# Edits to a minibinder against a DUF35 domain-containing protein

The target was a DUF35 domain-containing protein from Pseudomonadota.

Target sequence: MPQIDPDHQEWWAGLRRHEVLVQECPRCSALIFPPQPTCPHCRCLERGWRKSSGRGKVYSWIVVRRPSHPWFADKVPYPVVVVEMEEGFRVVGSIDCRLEELREGLAVEAGFEDIDEQVTLLRFRVAE

Starting binder sequence: GRFFLRFDIDDFIIEFHGPKSLEKAIELAEEFLEQFNYQYYYYPDPGFAAVLSKIVEELRKRQ

Modelled complex:
């Protein structure tokens, strides 16, 4: 497990519980992702966390057609999506769908892939 | 037809889908880079962050 700051630890711990957590400013209630050391709206140094519904829509995506590492040679082509979560923040993650299904506004929901005891990955799926 | 940008850099071939302008493509590439650096385990392919940085640089030169 990598050495990361407490905000990173909260995010990954949330994924292990099959939750998508987003930082929430306790002073102004702004939702912030990725976590920041201060609230961009009011400069609050306090940190809160809120559980997202896990629902969102595809904002944009990339397709990796040729990876650098040979481990991924048989995984390509694979997409990585930016999802606009319904709460109003954006999250990058993998997605379980065919490339042909991807479009701006595609409704998706968070899924979770348990790799081992320490690591769970966020993996979106089509919500309909 | 959808608009997309394709990059062939450091053995990667990567397509960016969704942006409708160069400015939006830069925003997208920067967002991926920022979230990748935070969420390293999403993208276990070594060199991915470096390629994203090069893509941002390339896109800014086109402005």
């Amino acid at each position: 497990m990598p050495q990361i700051d407490p905000d990173h630890q909260e995010w990954w711990a949330g994924l292990r519980r099959h939750e998508v957590l987003v930082q929430e400013c306790p002073r102004c209630s702004a939702l912030i992702f990725p976590p920041q050391p201060t609230c961009p709206h009011c400069r609050c140094l306090e940190r809160g966390w809120r559980k997202s519904s896990g629902r969102g829509k595809v904002y944009s995506w990339i397709v990796v057609r040729r990876p650098s590492h040979p481990w991924f040679a048989d995984k390509v082509p694979y997409p990585v999506v930016v999802v606009e979560m319904e709460e109003g923040f954006r999250v990058v993650g993998s997605i379980d769908c065919r490339l042909e299904e991807l479009r701006e506004g595609l409704a998706v929901e968070a899924g979770f892939e348990d790799i081992d005891e320490q690591v769970t990955l966020l993996r979106f799926r089509v919500a309909e | 037809g959808r608009f997309f940008l394709r990059f062939d850099i450091d053995d990667f071939i990567i397509e960016f889908h969704g942006p409708k302008s160069l400015e939006k493509a830069i925003e997208l590439a920067e967002e991926f880079l920022e979230q990748f650096n935070y969420q390293y385990y999403y993208y276990p392919d070594p060199g991915f962050a470096a390629v994203l940085s090069k893509i941002v640089e390339e896109l800014r030169k086109r402005q």

All structures and binding outcomes described here were computed predictions, not measurements.

Candidate 1. The starting binder received E15I and Q35H. E15, in the binder's second strand, paired with the backbone of target V63 and formed a salt bridge with target R65. Q35, in the first helix, hydrogen-bonded to the backbone of target R90 and V92. Predicted affinity fell, and the starting design remained the running best. I15 kept the strand pairing but lost the salt bridge, and H35 lost the bond to V92. Either loss could have contributed.

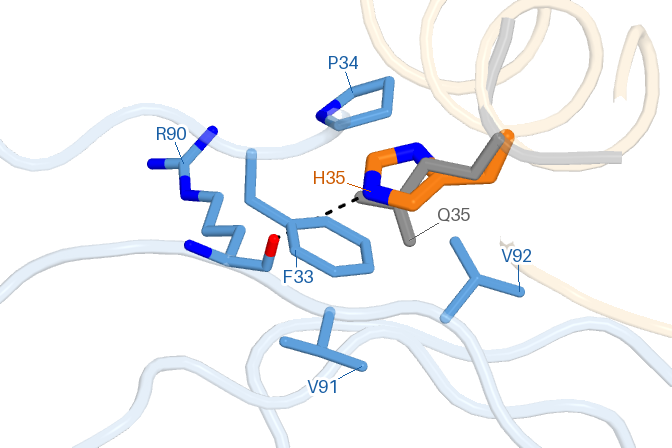
Q35H beside target F33, P34, R90, V91 and V92, with the old side chain in gray, the new one in orange and target residues in blue. Dashes in these pictures mark polar contacts in a single prediction; a bond that most other predictions lack is treated as absent in the text.

Candidate 2. The edits were F12Q, G18S and F48V. In the second strand, F12 lay against target P67 and S68, and G18 grazed target S60 and E104. F48, in the second helix, met target I62 and V64. Predicted affinity declined. Q12 bonded to the backbone of R66 on the target but left P67, and V48 reached only V64. Reduced nonpolar contact was a plausible cause.

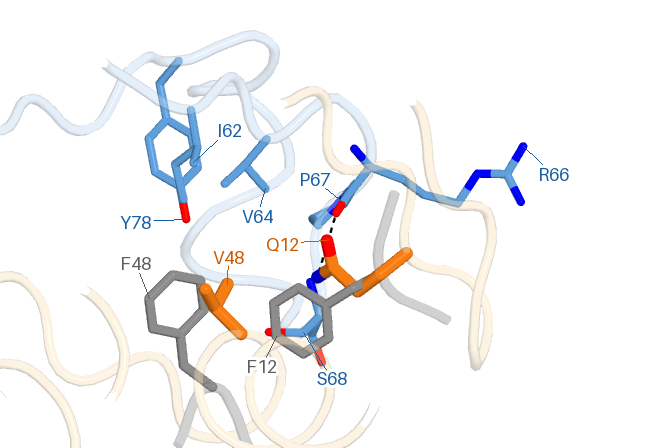
F12Q and F48V with target I62, V64, R66, P67 and S68.

Candidate 3. E31R was combined with P44V. E31, in the first helix, formed a salt bridge with target R90, and loop residue P44 rested on target F72. Predicted affinity was essentially unchanged, and neither edit was kept. V44 still met F72, while R31 touched target V82 and brought a like charge near R90. The salt bridge therefore seemed dispensable.

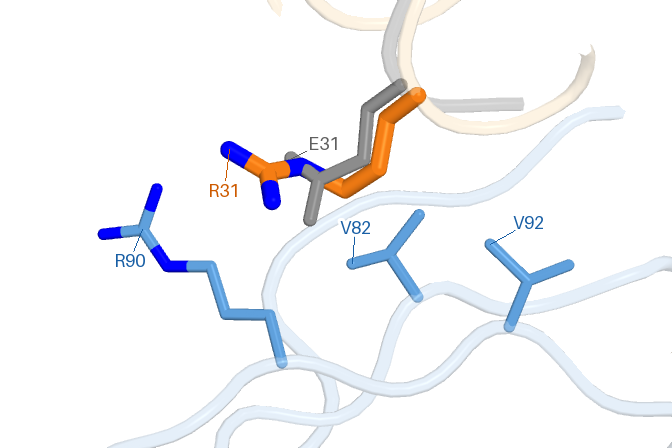
E31R near target V82, R90 and V92.

Candidate 4. This candidate carried I14M, E15M and P46V. Strand residues I14 and E15 engaged target I62, V63 and R65, while loop residue P46 bonded through its backbone to target S68 and touched target H69. The result was lower predicted affinity. M14 still met I62, but M15 lost both the strand pairing and the salt bridge, and V46 made no lasting contact. Several bonds to target R66 also disappeared, suggesting a loosened strand.

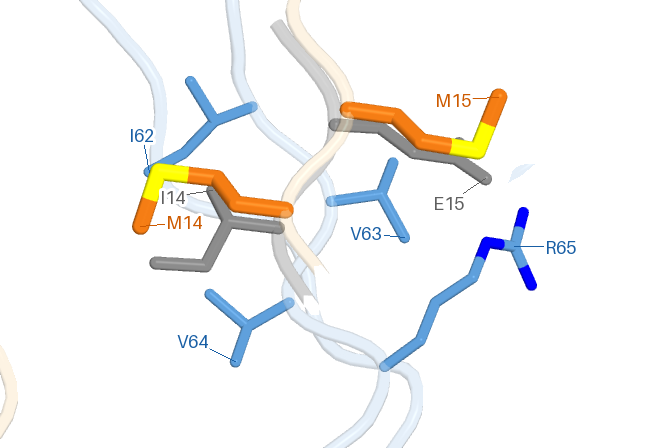
E15M and I14M alongside target I62, V63, V64 and R65.

Candidate 5. Y38K, Y42I and Y43I replaced tyrosines at the end of the first helix and in the following loop. Y38 bonded to the backbone of target D7 and H8 and lay against target W11, P34 and P35. Y42 touched target W12 and L121, and Y43 had no stable partner. Predicted affinity rose, making this the running best. K38 bonded to H8 through its backbone, I42 stayed on W12, and I43 skimmed target Y78 and V80. Binder Q39 gained a backbone bond to W12, and binder Y40 settled against H8 and W11. The loop may have found a better seat, although no single edit could be credited.

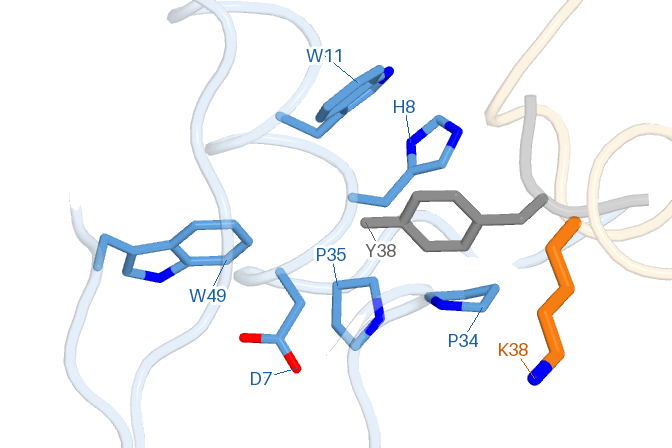
Y38K with target D7, H8, W11, P34 and P35.

Candidate 6. E34G, P44L and F48L were tried next. Helix residue E34 touched target P34, binder P44 met target F72, and F48 now only brushed target I62 and V64. Predicted affinity dropped. G34 made little contact, L44 moved to target V80, and L48 met V64. Binder Q39 lost its bond to target W12, so the loop may have been disturbed. Glycine also tends to destabilize helices.

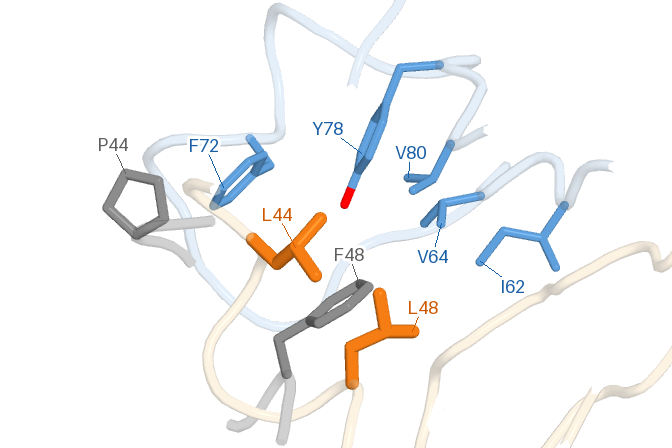
F48L and P44L among target I62, V64, F72, Y78 and V80.

Candidate 7. I13L and F16L altered the second strand, and K38Y restored a tyrosine. I13 paired with target R65 and R66, F16 touched target I62, and K38 bonded to target H8. Predicted affinity held level, and the running best stood. L13 preserved the pairing, while L16 made only faint contact. Y38 met target H8, P34 and P35 as binder Y40 lost H8, so gains and losses may have cancelled.

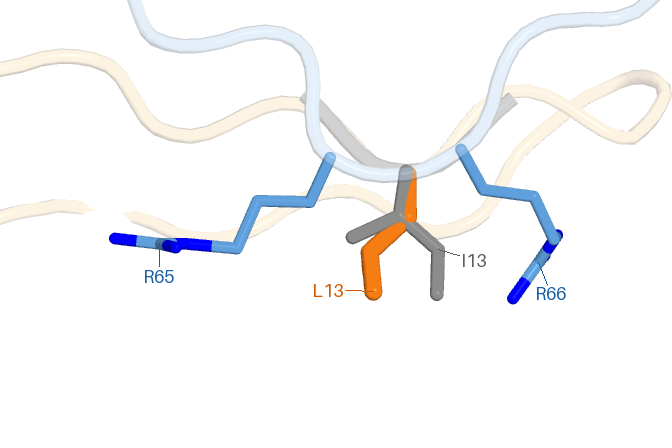
I13L next to target R65 and R66.

Candidate 8. The sole edit was R6K, in the first strand, where the arginine sat near the like-charged target R65. No appreciable change in predicted affinity followed, and R6 was retained. K6 had no persistent target contact, suggesting that this proximity had cost little.

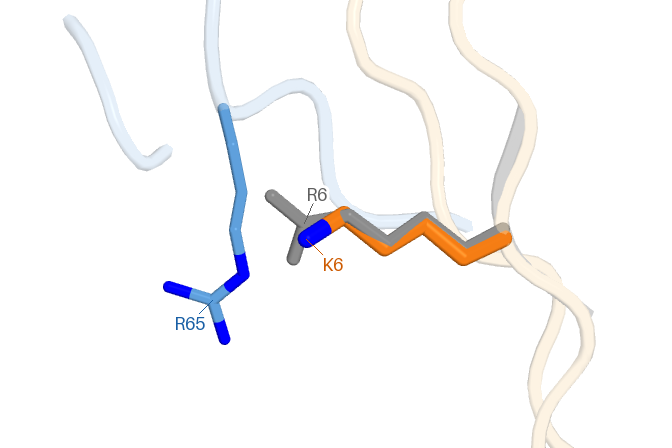
R6K near target R65.

Candidate 9. F12M alone replaced the ring lying against target P67 and S68. Predicted affinity rose sharply, and the candidate became the running best. M12 kept both contacts and also reached target V64, while binder D45 gained contact with P67. Methionine, flexible yet nonpolar, probably fitted this patch better than a rigid ring or the polar glutamine of candidate 2.

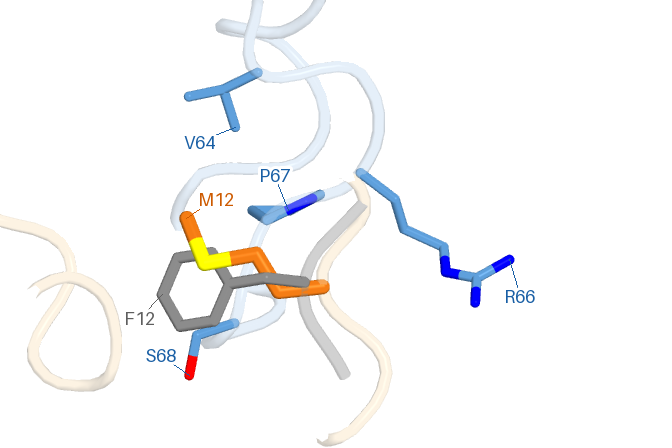
F12M with target V64, R66, P67 and S68.

Candidate 10. The edits were Y41F, I43M and F48N. In the loop, Y41 lay on target V80 and V92, and I43 lightly touched target Y78 and V80. F48 rested against target I62. Predicted affinity fell steeply. F41 kept its partners and added target G93, and M43 remained peripheral. N48 traded I62 for a hydrogen bond to Y78, and binder M12 lost target V64. A polar residue beside this nonpolar patch was a possible cause, though it was not tested alone.

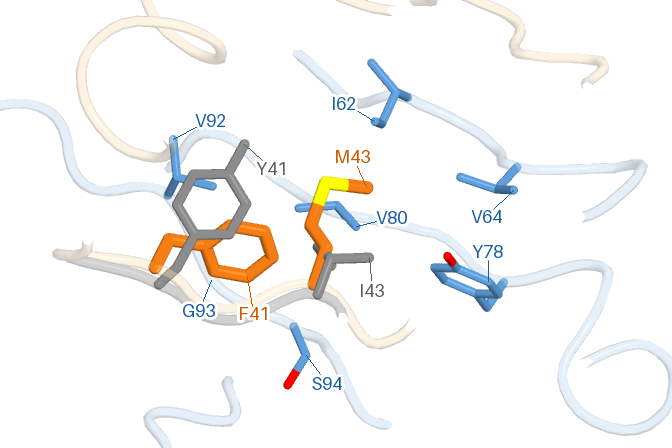
Y41F and I43M near target I62, Y78, V80, V92 and G93.

Candidate 11. E31W, Y41W and G47S each enlarged a residue. E31 paired with target R90, Y41 covered target V80 and V92, and G47, at the start of the second helix, bonded through its backbone to target S68. A large fall in predicted affinity resulted. W31 spread across target V82 and R90 to V92, W41 kept the tyrosine's partners, and S47 bonded to S68. Binder Q35 lost target F33 and its bond to R90, which suggested crowding along the first helix.

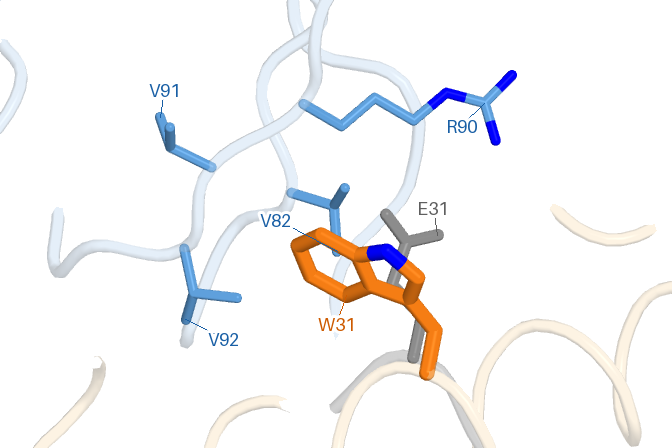
E31W against target V82, R90, V91 and V92.

Candidate 12. D8E lengthened a first-strand side chain that formed a salt bridge with target R66. Predicted affinity stayed about the same, and the edit was not adopted. E8 kept the bridge, so either acid appeared adequate.

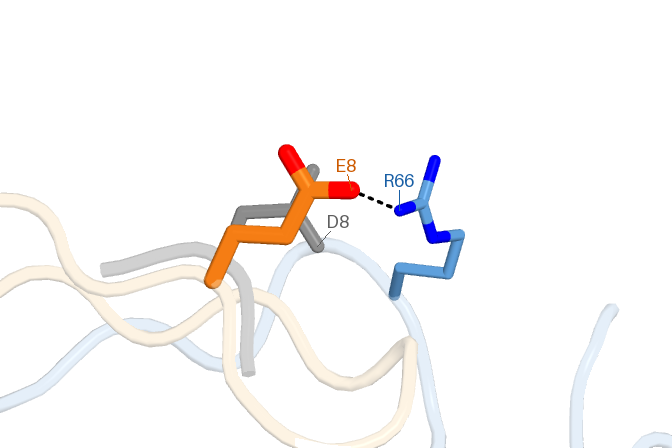
D8E beside target R66.

Candidate 13. D11G, F16L and E31I were introduced together. Loop residue D11 bonded through its backbone to target R66, F16 touched target I62, and E31 held its salt bridge with target R90. Predicted affinity increased, and all three edits entered the running best. G11 and L16 preserved the earlier contacts, and I31 exchanged the bridge for contact with target V82. A compact nonpolar residue may have suited that valine, or glycine may have eased the turn between the strands. The contributions were not separated.

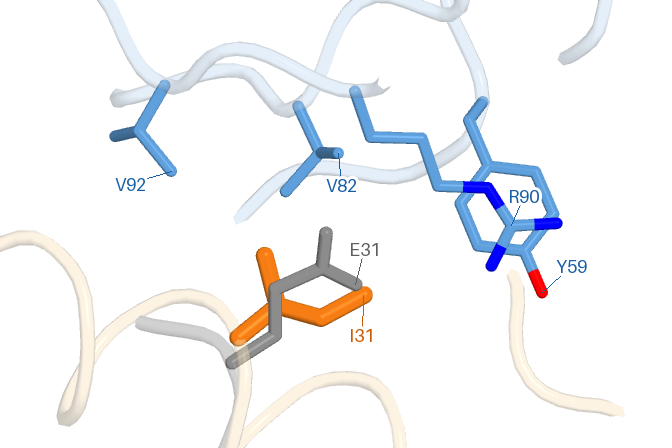
I31 and the glutamate it replaced in E31I, with target Y59, V82, R90 and V92.

Candidate 14. E15A was paired with I43F. E15 joined the backbone of target V63 and the charge of target R65, while I43 only grazed target Y78 and V80. Predicted affinity was much lower. F43 made fuller contact with both residues, and A15 kept the strand pairing but lost R65. As in candidates 1 and 4, removal of this salt bridge was a likely contributor, though other edits always accompanied it.

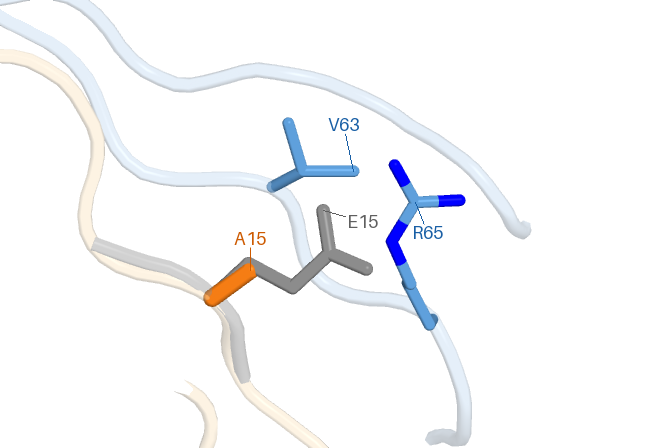
E15A with target V63 and R65.

Candidate 15. K38F was the only edit, at a lysine that by now touched target P34. Predicted affinity went down. F38 met target H8, W11, F33, P34 and P35, but binder Q39 lost its backbone bond to H8 and binder Q35 lost P34. The ring probably displaced useful neighboring contacts. Tyrosine at this position had likewise brought no net gain in candidate 7.

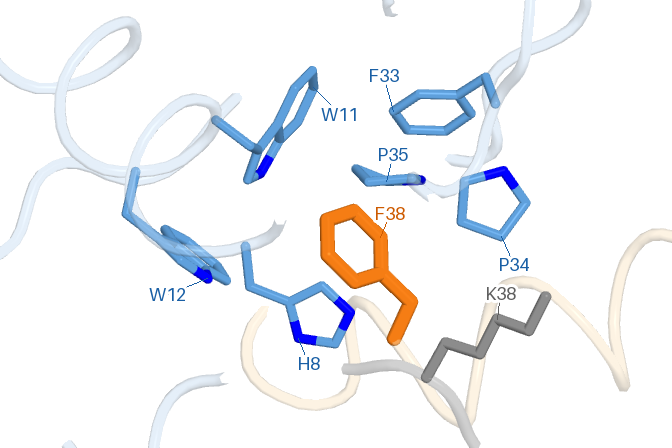
K38F among target H8, W11, W12, F33, P34 and P35.

Candidate 16. This candidate combined H17F, E34L and D45L. Strand residue H17 paired with target W61, and E34 touched target P34. Loop residue D45 hydrogen-bonded to target S68 and H69 and touched target F72. Predicted affinity fell markedly. F17 and L34 retained their predecessors' contacts, but L45 kept only F72, and binder Q39 lost its bonds to target H8 and W12. Leucine cannot replace aspartate's side-chain hydrogen bonds, which may have anchored the loop.

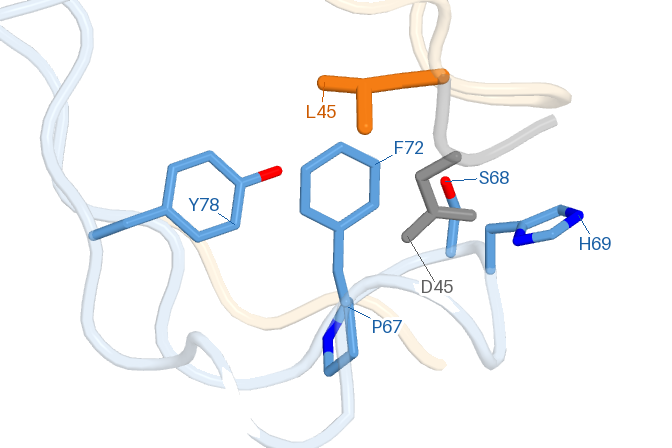
D45L near target P67, S68, H69 and F72.

Candidate 17. The edits were G18A and Q39G. G18 lay at the fringe of target S60 and E104, while Q39, just after the first helix, touched target H8 and bonded through its backbone to H8 and target W12. Predicted affinity rose, giving a new running best. A18 stayed marginal, and G39 kept the backbone bonds. Binder R2 gained a salt bridge with E104 and a bond to the backbone of target Y59. Glycine may have eased the exit from the helix, or alanine may have steadied the strand near R2.

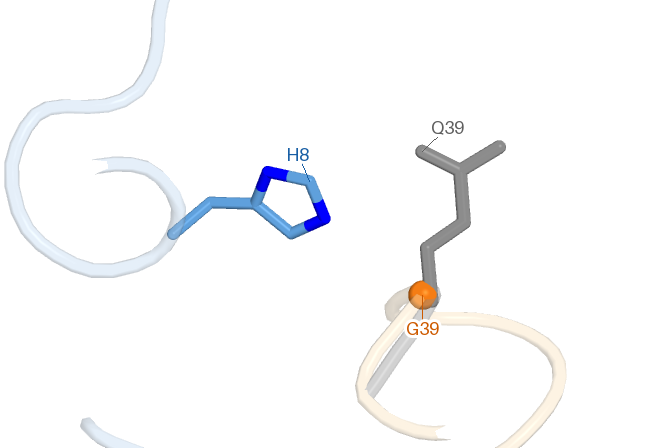
Q39G beside target H8.

Candidate 18. I13L returned, this time with E34R. I13 paired with target R65 and R66, and E34 touched target P34. Predicted affinity hardly moved, and both edits were set aside. L13 and R34 made the same contacts, consistent with backbone-led pairing at position 13 and little charge preference at position 34.

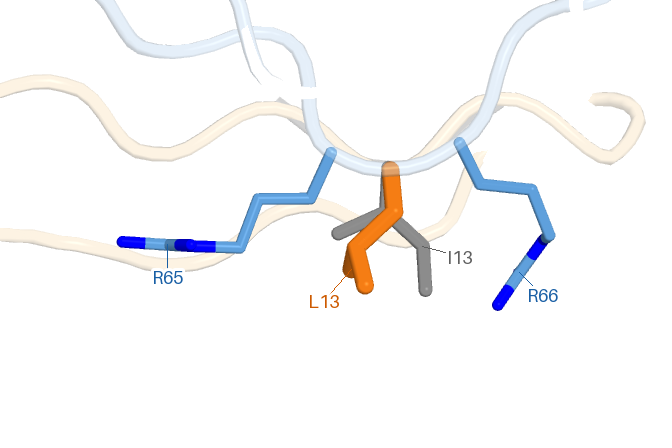
I13L alongside target R65 and R66.

Candidate 19. D8E, Y40I and F48W were applied. D8 formed its salt bridge with target R66, and F48 touched target I62. Loop residue Y40 lay among target H8, W11, F33, P34 and P35, bonding to H8 and W11. Predicted affinity decreased, and the running best was unchanged. E8 kept the bridge and W48 added target V64 and V80, but I40 lost H8 and P35, and binder R2 lost target Y59 and E104. Since D8E alone had been neutral, a poorly filled site at position 40 or excess bulk at position 48 was the likelier cause.

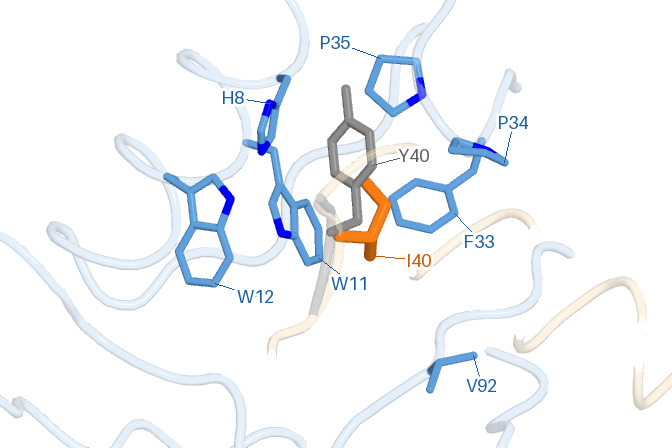
Y40I among target H8, W11, W12, F33, P34 and P35.

Candidate 17 was the best design overall, with a confidently modelled interface and far higher predicted affinity than the start. It carried D11G, F12M, F16L, G18A, E31I, Y38K, Q39G, Y42I and Y43I.

Final binder sequence: GRFFLRFDIDGMIIELHAPKSLEKAIELAEIFLEQFNKGYYIIPDPGFAAVLSKIVEELRKRQ

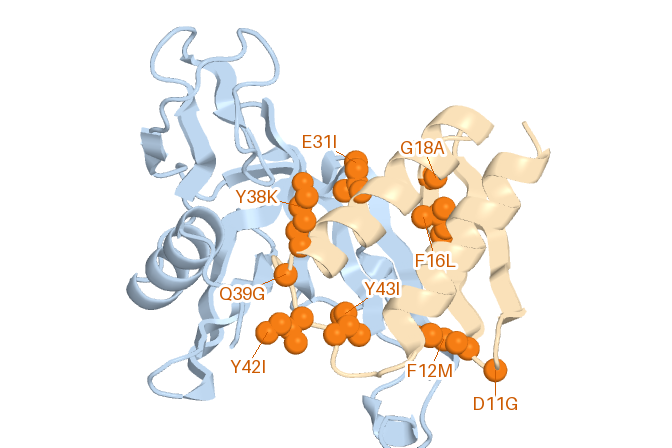
The final complex, with the target in pale blue, the binder in pale orange and side chains that differ from the start as orange spheres.

The predictions favored a binder strand paired through positions 13, 15 and 17 with the target's edge from W61 to R66. Acids at binder positions 8 and 15 complemented target R66 and R65, and binder R2 met target E104. The clearest single gain came from methionine at position 12, against target V64 and P67. The nonpolar target surface around I62, V80, V82 and V92 was covered by binder I14, L16, I31, F32, Y41 and F48, with binder Q35 bonding to the adjacent backbone. In the binder's long loop, the preferred arrangement had G39 and Y40 against the target's H8 to W12 segment, and D45 hydrogen-bonded to target S68 and H69.

The predictions disfavored phenylalanine at binder position 38. They also went against candidates that removed the acid at 15 or 45, replaced Y40 or F48, or put tryptophan at 31 and 41, although those edits were tested only in combinations. Added contact area did not reliably raise predicted affinity when neighboring hydrogen bonds were lost.